Nanobody Variants Against a TFIIB-Type Zinc Ribbon Protein from Methanomicrobia

The target is a TFIIB-type zinc ribbon-containing protein from Methanomicrobia; the sequence used may be one domain of it. The binder is a nanobody of 121 residues. Every structure and every outcome here comes from computation; nothing has been measured at the bench. Numbering is sequential along each chain shown, not an antibody scheme.

Target sequence: MEEDFSIEPDEKMIKVCPVCGNSDLYYEAGGYMGMVYHCKNCGYIGSLVVEANEEMIKKIKEDYRSEKDKKNE
Starting binder sequence: QVQLVESGGGLVQAGGSLRLSCAASGYVSDILVVGWFRQAPGKEREGVAAMYMISGVALYADSVKGRFTISRDKGKNTVYLQMDSLKPEDTATYYCAAIRIERGLAISMHWGQGTQVTVSS

Backbone model:
Amino acid sequence: MEEDFSIEPDEKMIKVCPVCGNSDLYYEAGGYMGMVYHCKNCGYIGSLVVEANEEMIKKIKEDYRSEKDKKNE
Amino acid sequence: QVQLVESGGGLVQAGGSLRLSCAASGYVSDILVVGWFRQAPGKEREGVAAMYMISGVALYADSVKGRFTISRDKGKNTVYLQMDSLKPEDTATYYCAAIRIERGLAISMHWGQGTQVTVSS
Repeated sequence: MEEDFSIEPDEKMIKVCPVCGNSDLYYEAGGYMGMVYHCKNCGYIGSLVVEANEEMIKKIKEDYRSEKDKKNE
Repeated sequence: QVQLVESGGGLVQAGGSLRLSCAASGYVSDILVVGWFRQAPGKEREGVAAMYMISGVALYADSVKGRFTISRDKGKNTVYLQMDSLKPEDTATYYCAAIRIERGLAISMHWGQGTQVTVSS
């Protein structure tokens, strides 16, 4: 079940990876870790998924870039 | 390693308020996002709210929007969940969780032990 109707009026919320903000997720059931999401972009595996609009997604991606840059310094 | 400790749970009447705290210690500078989850007996664990630690972006589940507020202190080592207008349906064990990006870009998720919130009518 999606939460696309959590925002009025012009903002659409979609499920995205909590790490990289990408929406290319798949849900694995019945695995050894139970029910988890997999992100095809960054390799995140976990139970957290976030509902975000376009503006929120941009900020998630900025935070991700900032953390990656810290690891490269 | 990161350690998360929740506090602030308790018994409250419907319409009341509680403030939960999630105190992080250890390698806290790597934390990307802190989330609050809850689980009632016999139900699946569900996400409640999340805060991104660099940008400060807050996200909420529909069931709590307008009633719950996620925030953080200046040090970013403690994340709070202010819960107002509480309903019996909010009764659950509340957990905080942190997602870190480690060196080598490995992603790890860390959970607290949970704190009980009981809302009586």

In the modelled complex, all three binder loops meet the target. In CDR1, D30 forms a salt bridge with target K71 but lies near the like-charged E67, while L32 rests against V19 and D63. In CDR2, the side chain of Y52 hydrogen-bonds to the backbone of P18 and covers P18, I60 and D63. The backbones of I54 and S55 both hydrogen-bond to D63, V57 touches K59, and L59 sits on A52 and M56. In CDR3, I99 and I107 share Y44, I101 lies on Y64, and L105 lies along K68 and K71. This design is the first template.

Variant 1. The mutations are D to Y at position 30 (CDR1), and Y to S at 52 and L to N at 59 (both CDR2). If the binder undergoes these three changes, its complex with the target is predicted to form far less readily, so the template stays. The model finds no reliable placement, leaving no new contacts to read. In the template, Y52 covers P18, I60 and D63, and L59 covers A52 and M56. Serine and asparagine are smaller or more polar, which may strip apolar cover from the target's helix, though the three effects cannot be separated.

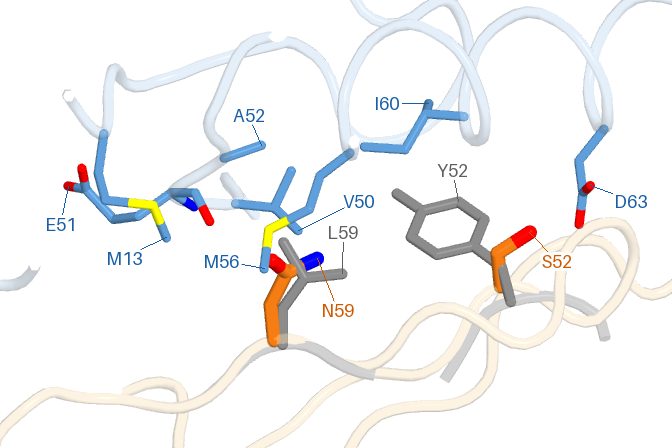
Y to S at position 52 and L to N at position 59, laid onto the earlier design's pose: old side chains gray, new ones orange, and target residues including A52, M56, I60 and D63 blue. Here and below, any dashes link polar atoms that lie close in one sampled model; the description keeps to bonds found in a majority of the models.

Variant 2. The mutations are D to S at position 30, L to I at 59, and R to H at 103 (CDR3). Per the model, this set probably leaves affinity for the target about unchanged, and the template is kept. S30 gives up the salt bridge with K71 and only grazes E67. I59 still covers M56 and trades A52 for V50, while H103 keeps a faint contact with K71. Elsewhere, I101 loses its backbone hydrogen bond to K71, and L105 leaves K68 and K71. Isoleucine is as greasy as leucine, which may be why position 59 accepts it.

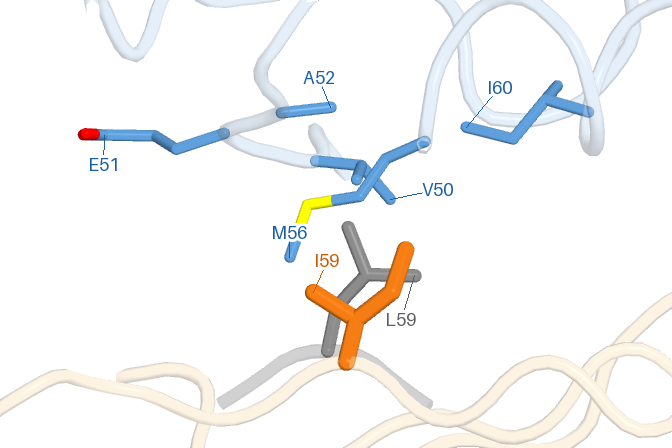
L to I at position 59, with target residues V50, A52 and M56 among those drawn.

Variant 3. The single mutation is I to Y at position 99, in CDR3. Introduced into the template, it gives a predicted affinity that is conserved, near enough, and the template does not change. I99 rests on P18 and Y44; Y99 keeps Y44 and exchanges P18 for L48. Nearby, D30 gains a salt bridge with K70 and L59 reaches V50, while Y52 loses D63 and L105 loses K71. A tyrosine ring can still offer an apolar face to this patch, a plausible reason for the even result.

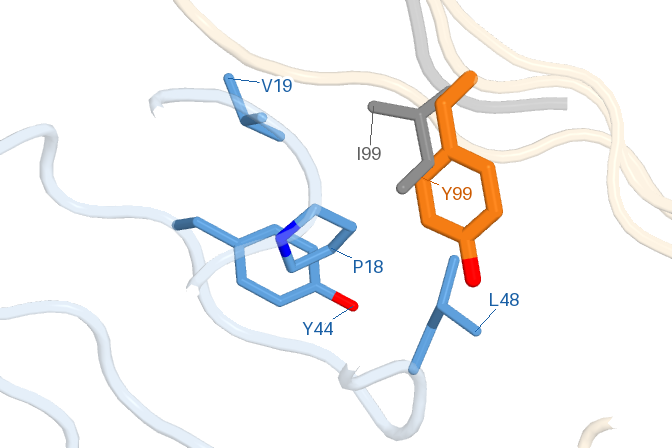
I to Y at position 99, with target residues P18, V19, Y44 and L48.

Variant 4. Evaluated: I to V at position 31 and L to G at 32, both in CDR1, with R to I at 103 in CDR3. This binder is predicted to bind much more weakly than the template, which therefore stands. No dependable pose emerges. Before the change, L32 fills space against V19 and D63, whereas I31 and R103 make only light contact, with E67 and with K70 and K71. Glycine has no side chain to replace leucine's cover, a likely contributor, but the mutations arrive together.

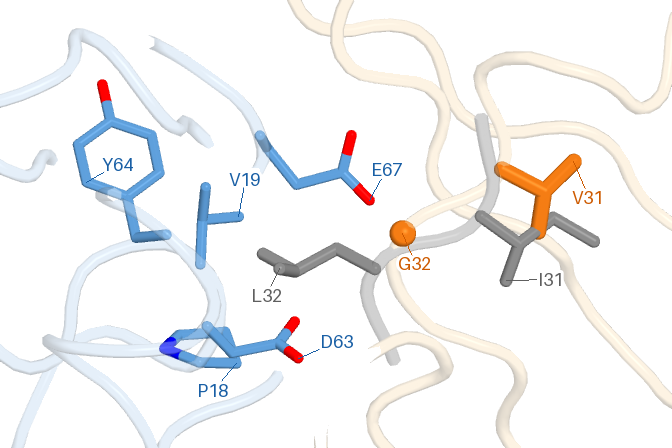
L to G at position 32 and I to V at position 31, with target residues including V19, D63 and E67.

Variant 5. The mutations are D to M at position 30, I to N at 31 and Y to L at 52. With these in the binder, the complex is predicted to form less readily, and the template holds its place. M30 loses the salt bridge with K71 and merely brushes E67 and K71; N31 has no lasting contact. L52 keeps I60 but loses P18 and D63. L59 swaps A52 for V50, and I99 comes away from P18. Leucine cannot make tyrosine's side-chain hydrogen bond to the backbone of P18, which may explain part of the drop.

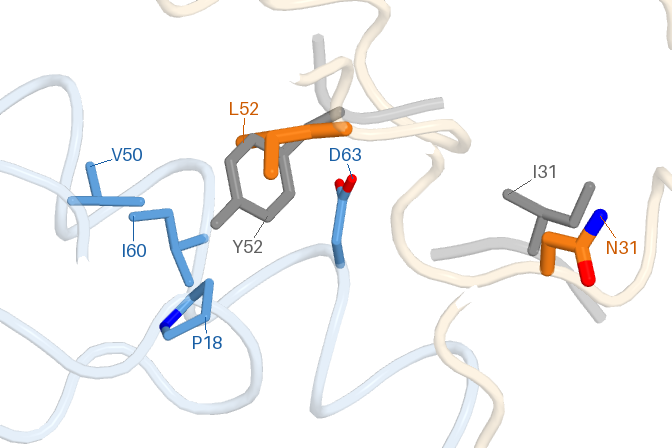
Y to L at position 52 and I to N at position 31, with target residues P18, V50, I60 and D63.

Variant 6. The mutations are D to P at position 30, S to D at 55 and L to V at 59. Per the model, the combination probably lowers affinity for the target by a wide margin, so the template is retained. The pose is too uncertain to assign contacts. In the template, S55 hydrogen-bonds to D63 through both its backbone and its side chain. An aspartate there would bring a second negative charge close to D63, and repulsion is a reasonable suspect, although proline at 30 and the shorter valine at 59 are not ruled out.

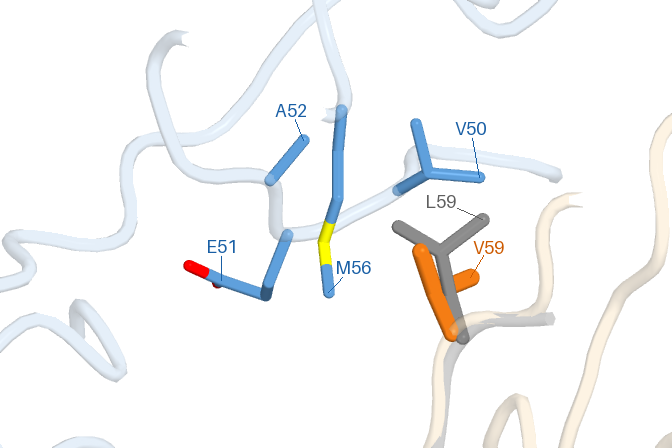
L to V at position 59, laid onto the earlier design's pose, with target residues V50, E51, A52 and M56.

Variant 7. The mutations are Y to F at position 52, I to R at 54 and A to G at 106 in CDR3. Introduced together, they give a predicted affinity that is severely compromised; the template carries on. The model offers no trustworthy arrangement. Previously, Y52 bonds to the backbone of P18, I54 sits over D63 and E67, and A106 has no stable contact. Phenylalanine keeps the ring but lacks the hydroxyl, so it cannot make that hydrogen bond. This may matter, but arginine at 54 could be equally responsible.

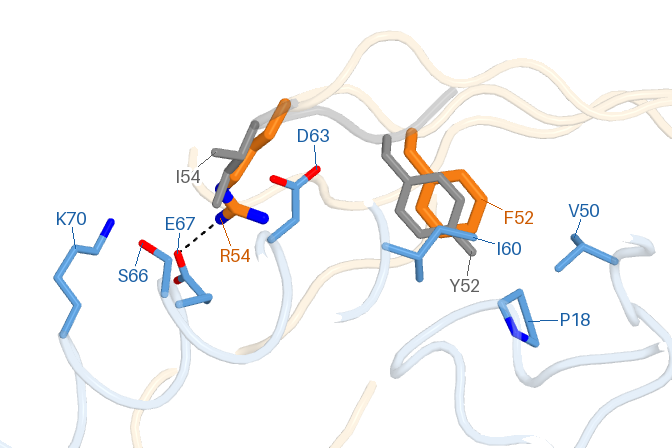
Y to F at position 52 and I to R at position 54, with target residues including P18, I60, D63 and E67.

Variant 8. Evaluated: D to K at position 30, L to D at 105 and M to E at 109, the last two in CDR3. This binder is predicted to bind more strongly than the template, and it becomes the new template. K30 lies lightly by E67 and N72, where D30 had faced E67 with a like charge. D105 forms a salt bridge with K68 in place of leucine's contact with K68 and K71. E109 stays in light contact with the stretch from Y44 to L48. I99 gains V19, while I101 loses its backbone bond to K71. Better charge matching may help, but credit is shared among the three.

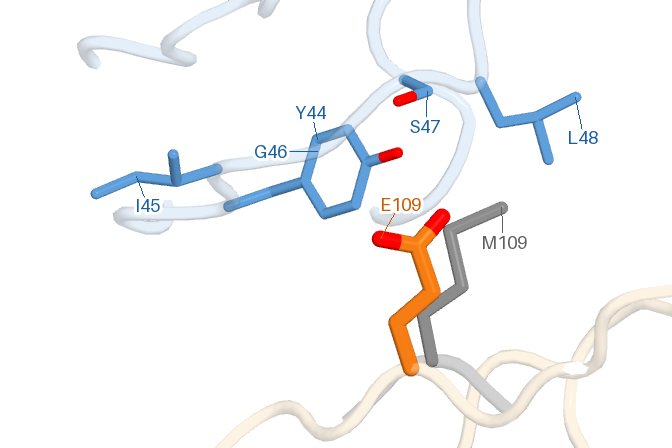
M to E at position 109, with target residues Y44, I45, G46, S47 and L48.

Variant 9. The mutations are K to F at position 30, Y to K at 52 and I to E at 101 in CDR3. If the template takes on all three, its complex is predicted to form far less readily; it remains the reference. No confident contacts can be listed. Y52 had its bond to the backbone of P18 and its cover over I60, and I101 had its place on Y64. Lysine lacks tyrosine's aromatic ring and glutamate is charged where isoleucine is apolar, so lost apolar contact is a fair inference for the set as a whole.

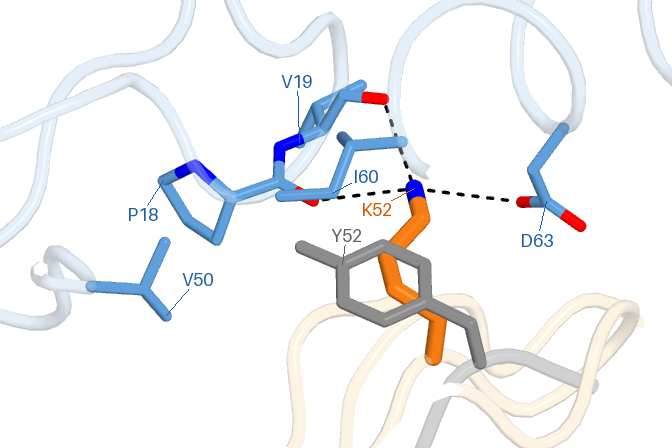
Y to K at position 52, with target residues P18, V19, V50, I60 and D63.

Variant 10. The single mutation is V to L at position 57, in CDR2. Per the model, it probably boosts affinity for the target, and the variant becomes the template. V57 touches only K59, whereas L57 reaches M56, K59 and I60 along the helix. L59 loses A52 in the process. Leucine is larger than valine and equally apolar, so the added contact with M56 and I60 is the likely source of the gain, and here no other mutation shares the credit.

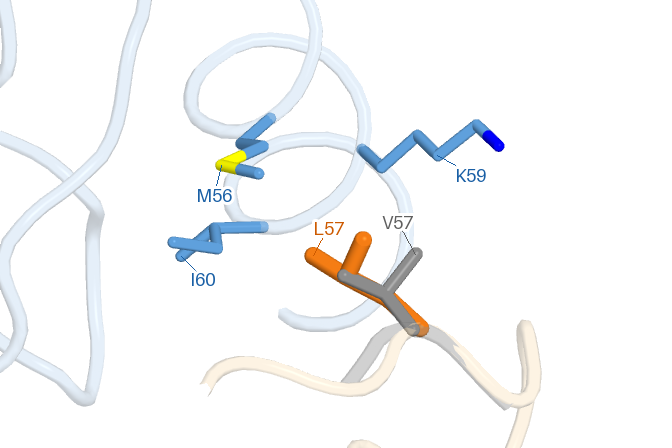
V to L at position 57, with target residues M56, K59 and I60.

Variant 11. The single mutation is D to G at position 105. In the template it gives a predicted affinity that is essentially conserved, so the template is not replaced. D105 holds a salt bridge with K68; G105 has no lasting contact with the target. The model thus seems to place little weight on this charge pair, perhaps because it is exposed to water, though the contacts alone do not settle why.

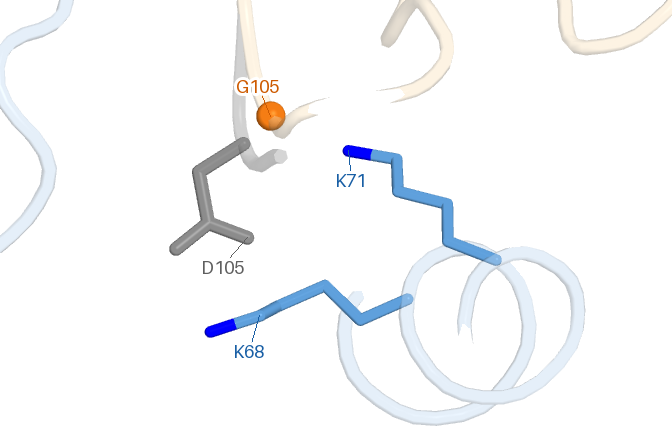
D to G at position 105, with target residues K68 and K71.

Variant 12. Evaluated: Y to W at position 52, I to Y at 99 and I to V at 101. This binder is predicted to bind more strongly than the template and takes over that role. W52 keeps the side-chain hydrogen bond to the backbone of P18 and its cover of P18, I60 and D63, and adds V50. Y99 retains Y44 and L48 but leaves P18 and V19; V101 keeps Y64 and adds E67. L32 also gains Y64, while the salt bridge from D105 to K68 disappears. Tryptophan's larger aromatic surface may help, but the three mutations are not separated.

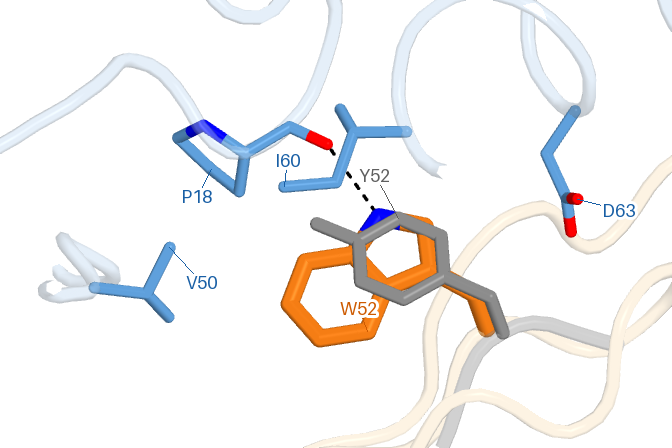
Y to W at position 52, with target residues P18, V50, I60 and D63.

Variant 13. The single mutation is I to M at position 54, in CDR2. With it, the complex is predicted to form about as readily, and the template stays. The backbone hydrogen bond to D63 survives, as does contact with S66 and E67. M54 gives up side-chain contact with D63 and gains K70, and V33 now meets L48. Isoleucine and methionine are both apolar and similar in size, which fits the even result.

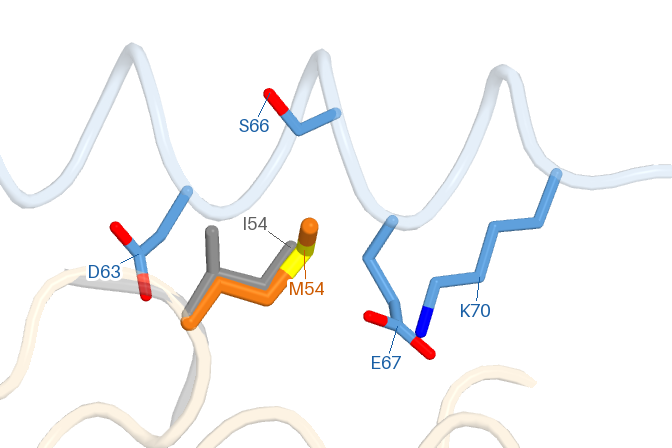
I to M at position 54, with target residues D63, S66, E67 and K70.

Variant 14. The single mutation is L to R at position 32, in CDR1. Per the model, it probably lowers affinity for the target by a large amount, and the template is unchanged. L32 nestles against V19, D63, Y64 and E67. R32 gains a salt bridge with E67, but the pose shifts, K30 loses its contacts with E67, and I54 loses its backbone bond to D63. A charged side chain is a poor substitute for leucine's apolar cover, and one salt bridge apparently does not compensate.

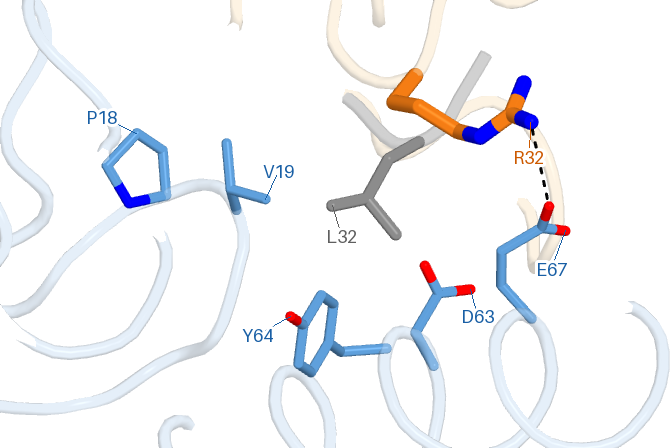
L to R at position 32, with target residues P18, V19, D63, Y64 and E67.

Variant 15. The single mutation is K to Y at position 30. It gives a predicted affinity that is conserved to a close approximation, and the template remains. The side chain of K30 hydrogen-bonds to the backbone of E67 and to N72; Y30 drops these and lies against K70 and K71 instead. V101 also gains K71, though R100 comes near that like-charged lysine. One set of contacts appears to stand in for the other.

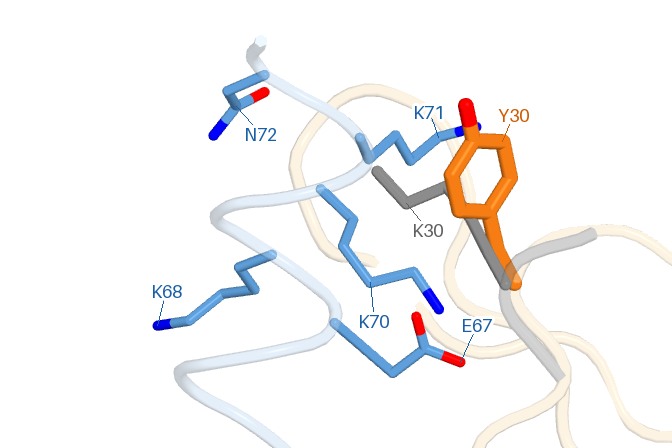
K to Y at position 30, with target residues E67, K68, K70, K71 and N72.

Variant 16. Evaluated: I to H at position 31, W to N at 52 and V to D at 101. This binder is predicted to bind much more weakly than the template, which is kept. The model gives no settled pose. W52 had covered P18, V50, I60 and D63, and V101 had sat on Y64 and E67. Asparagine is small and polar, and aspartate would carry a negative charge towards E67; either could contribute to the loss.

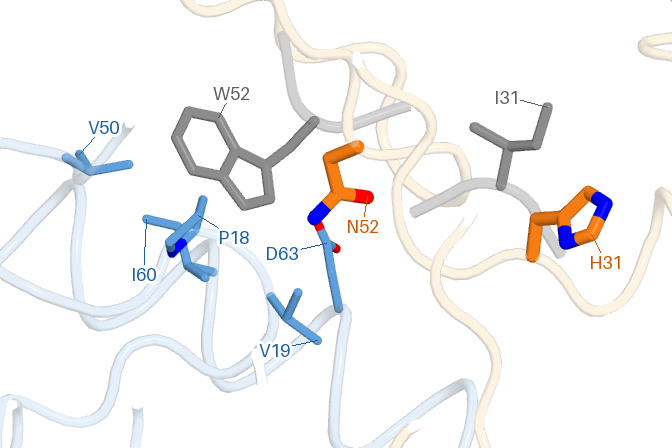
W to N at position 52 and I to H at position 31, with target residues P18, V19, V50, I60 and D63.

The overall best is the binder from variant 12, predicted to be far better than the starting design. It carries K30, W52, L57, Y99, V101, D105 and E109.

Final binder sequence: QVQLVESGGGLVQAGGSLRLSCAASGYVSKILVVGWFRQAPGKEREGVAAMWMISGLALYADSVKGRFTISRDKGKNTVYLQMDSLKPEDTATYYCAAYRVERGDAISEHWGQGTQVTVSS

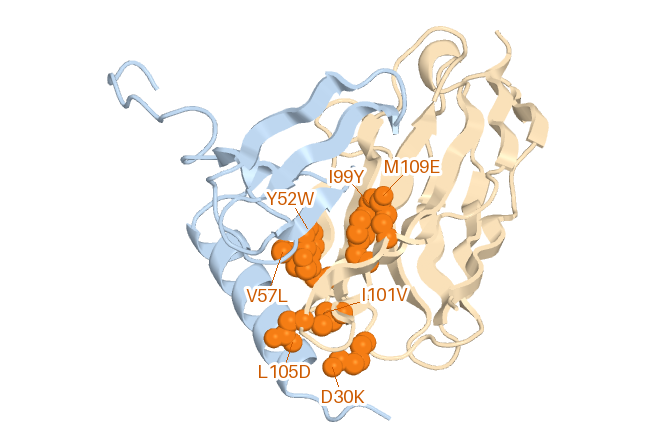
The whole final complex, target pale blue and binder pale orange, with the side chains that differ from the start as orange spheres.

What the predictions favor is an apolar, partly aromatic surface laid over the target's helix and the neighboring P18 loop, with hydrogen bonds at the edges. Position 52 carries much of this: a large aromatic side chain that can also bond to the backbone of P18 does best, and every set containing S, L, F, K or N there fares worse, though always alongside other mutations. Position 57 offers the clearest gain, since leucine alone improves on valine by reaching M56 and I60. Position 32 calls for an apolar side chain such as leucine; arginine alone is strongly disfavored.

At position 54, isoleucine and methionine serve about equally well beside the backbone bond to D63. Position 59 seems to accept leucine or isoleucine, and position 55 is best left as serine, since its one replacement, aspartate, belongs to a failed set. At 101, a small apolar residue looks suitable, while acids near Y64 and E67 appear only in poor combinations. Position 99 tolerates isoleucine or tyrosine.

Charge at the rim matters less clearly. Lysine and tyrosine are about equal at position 30, and the aspartate at 105 can become glycine at little predicted cost. Glutamate at 109, which hydrogen-bonds to the backbone of S47 in the final model, arrives in a favorable set but is never tested alone. The main things to avoid are small or charged side chains in the apolar center, and added negative charge beside D63 or E67.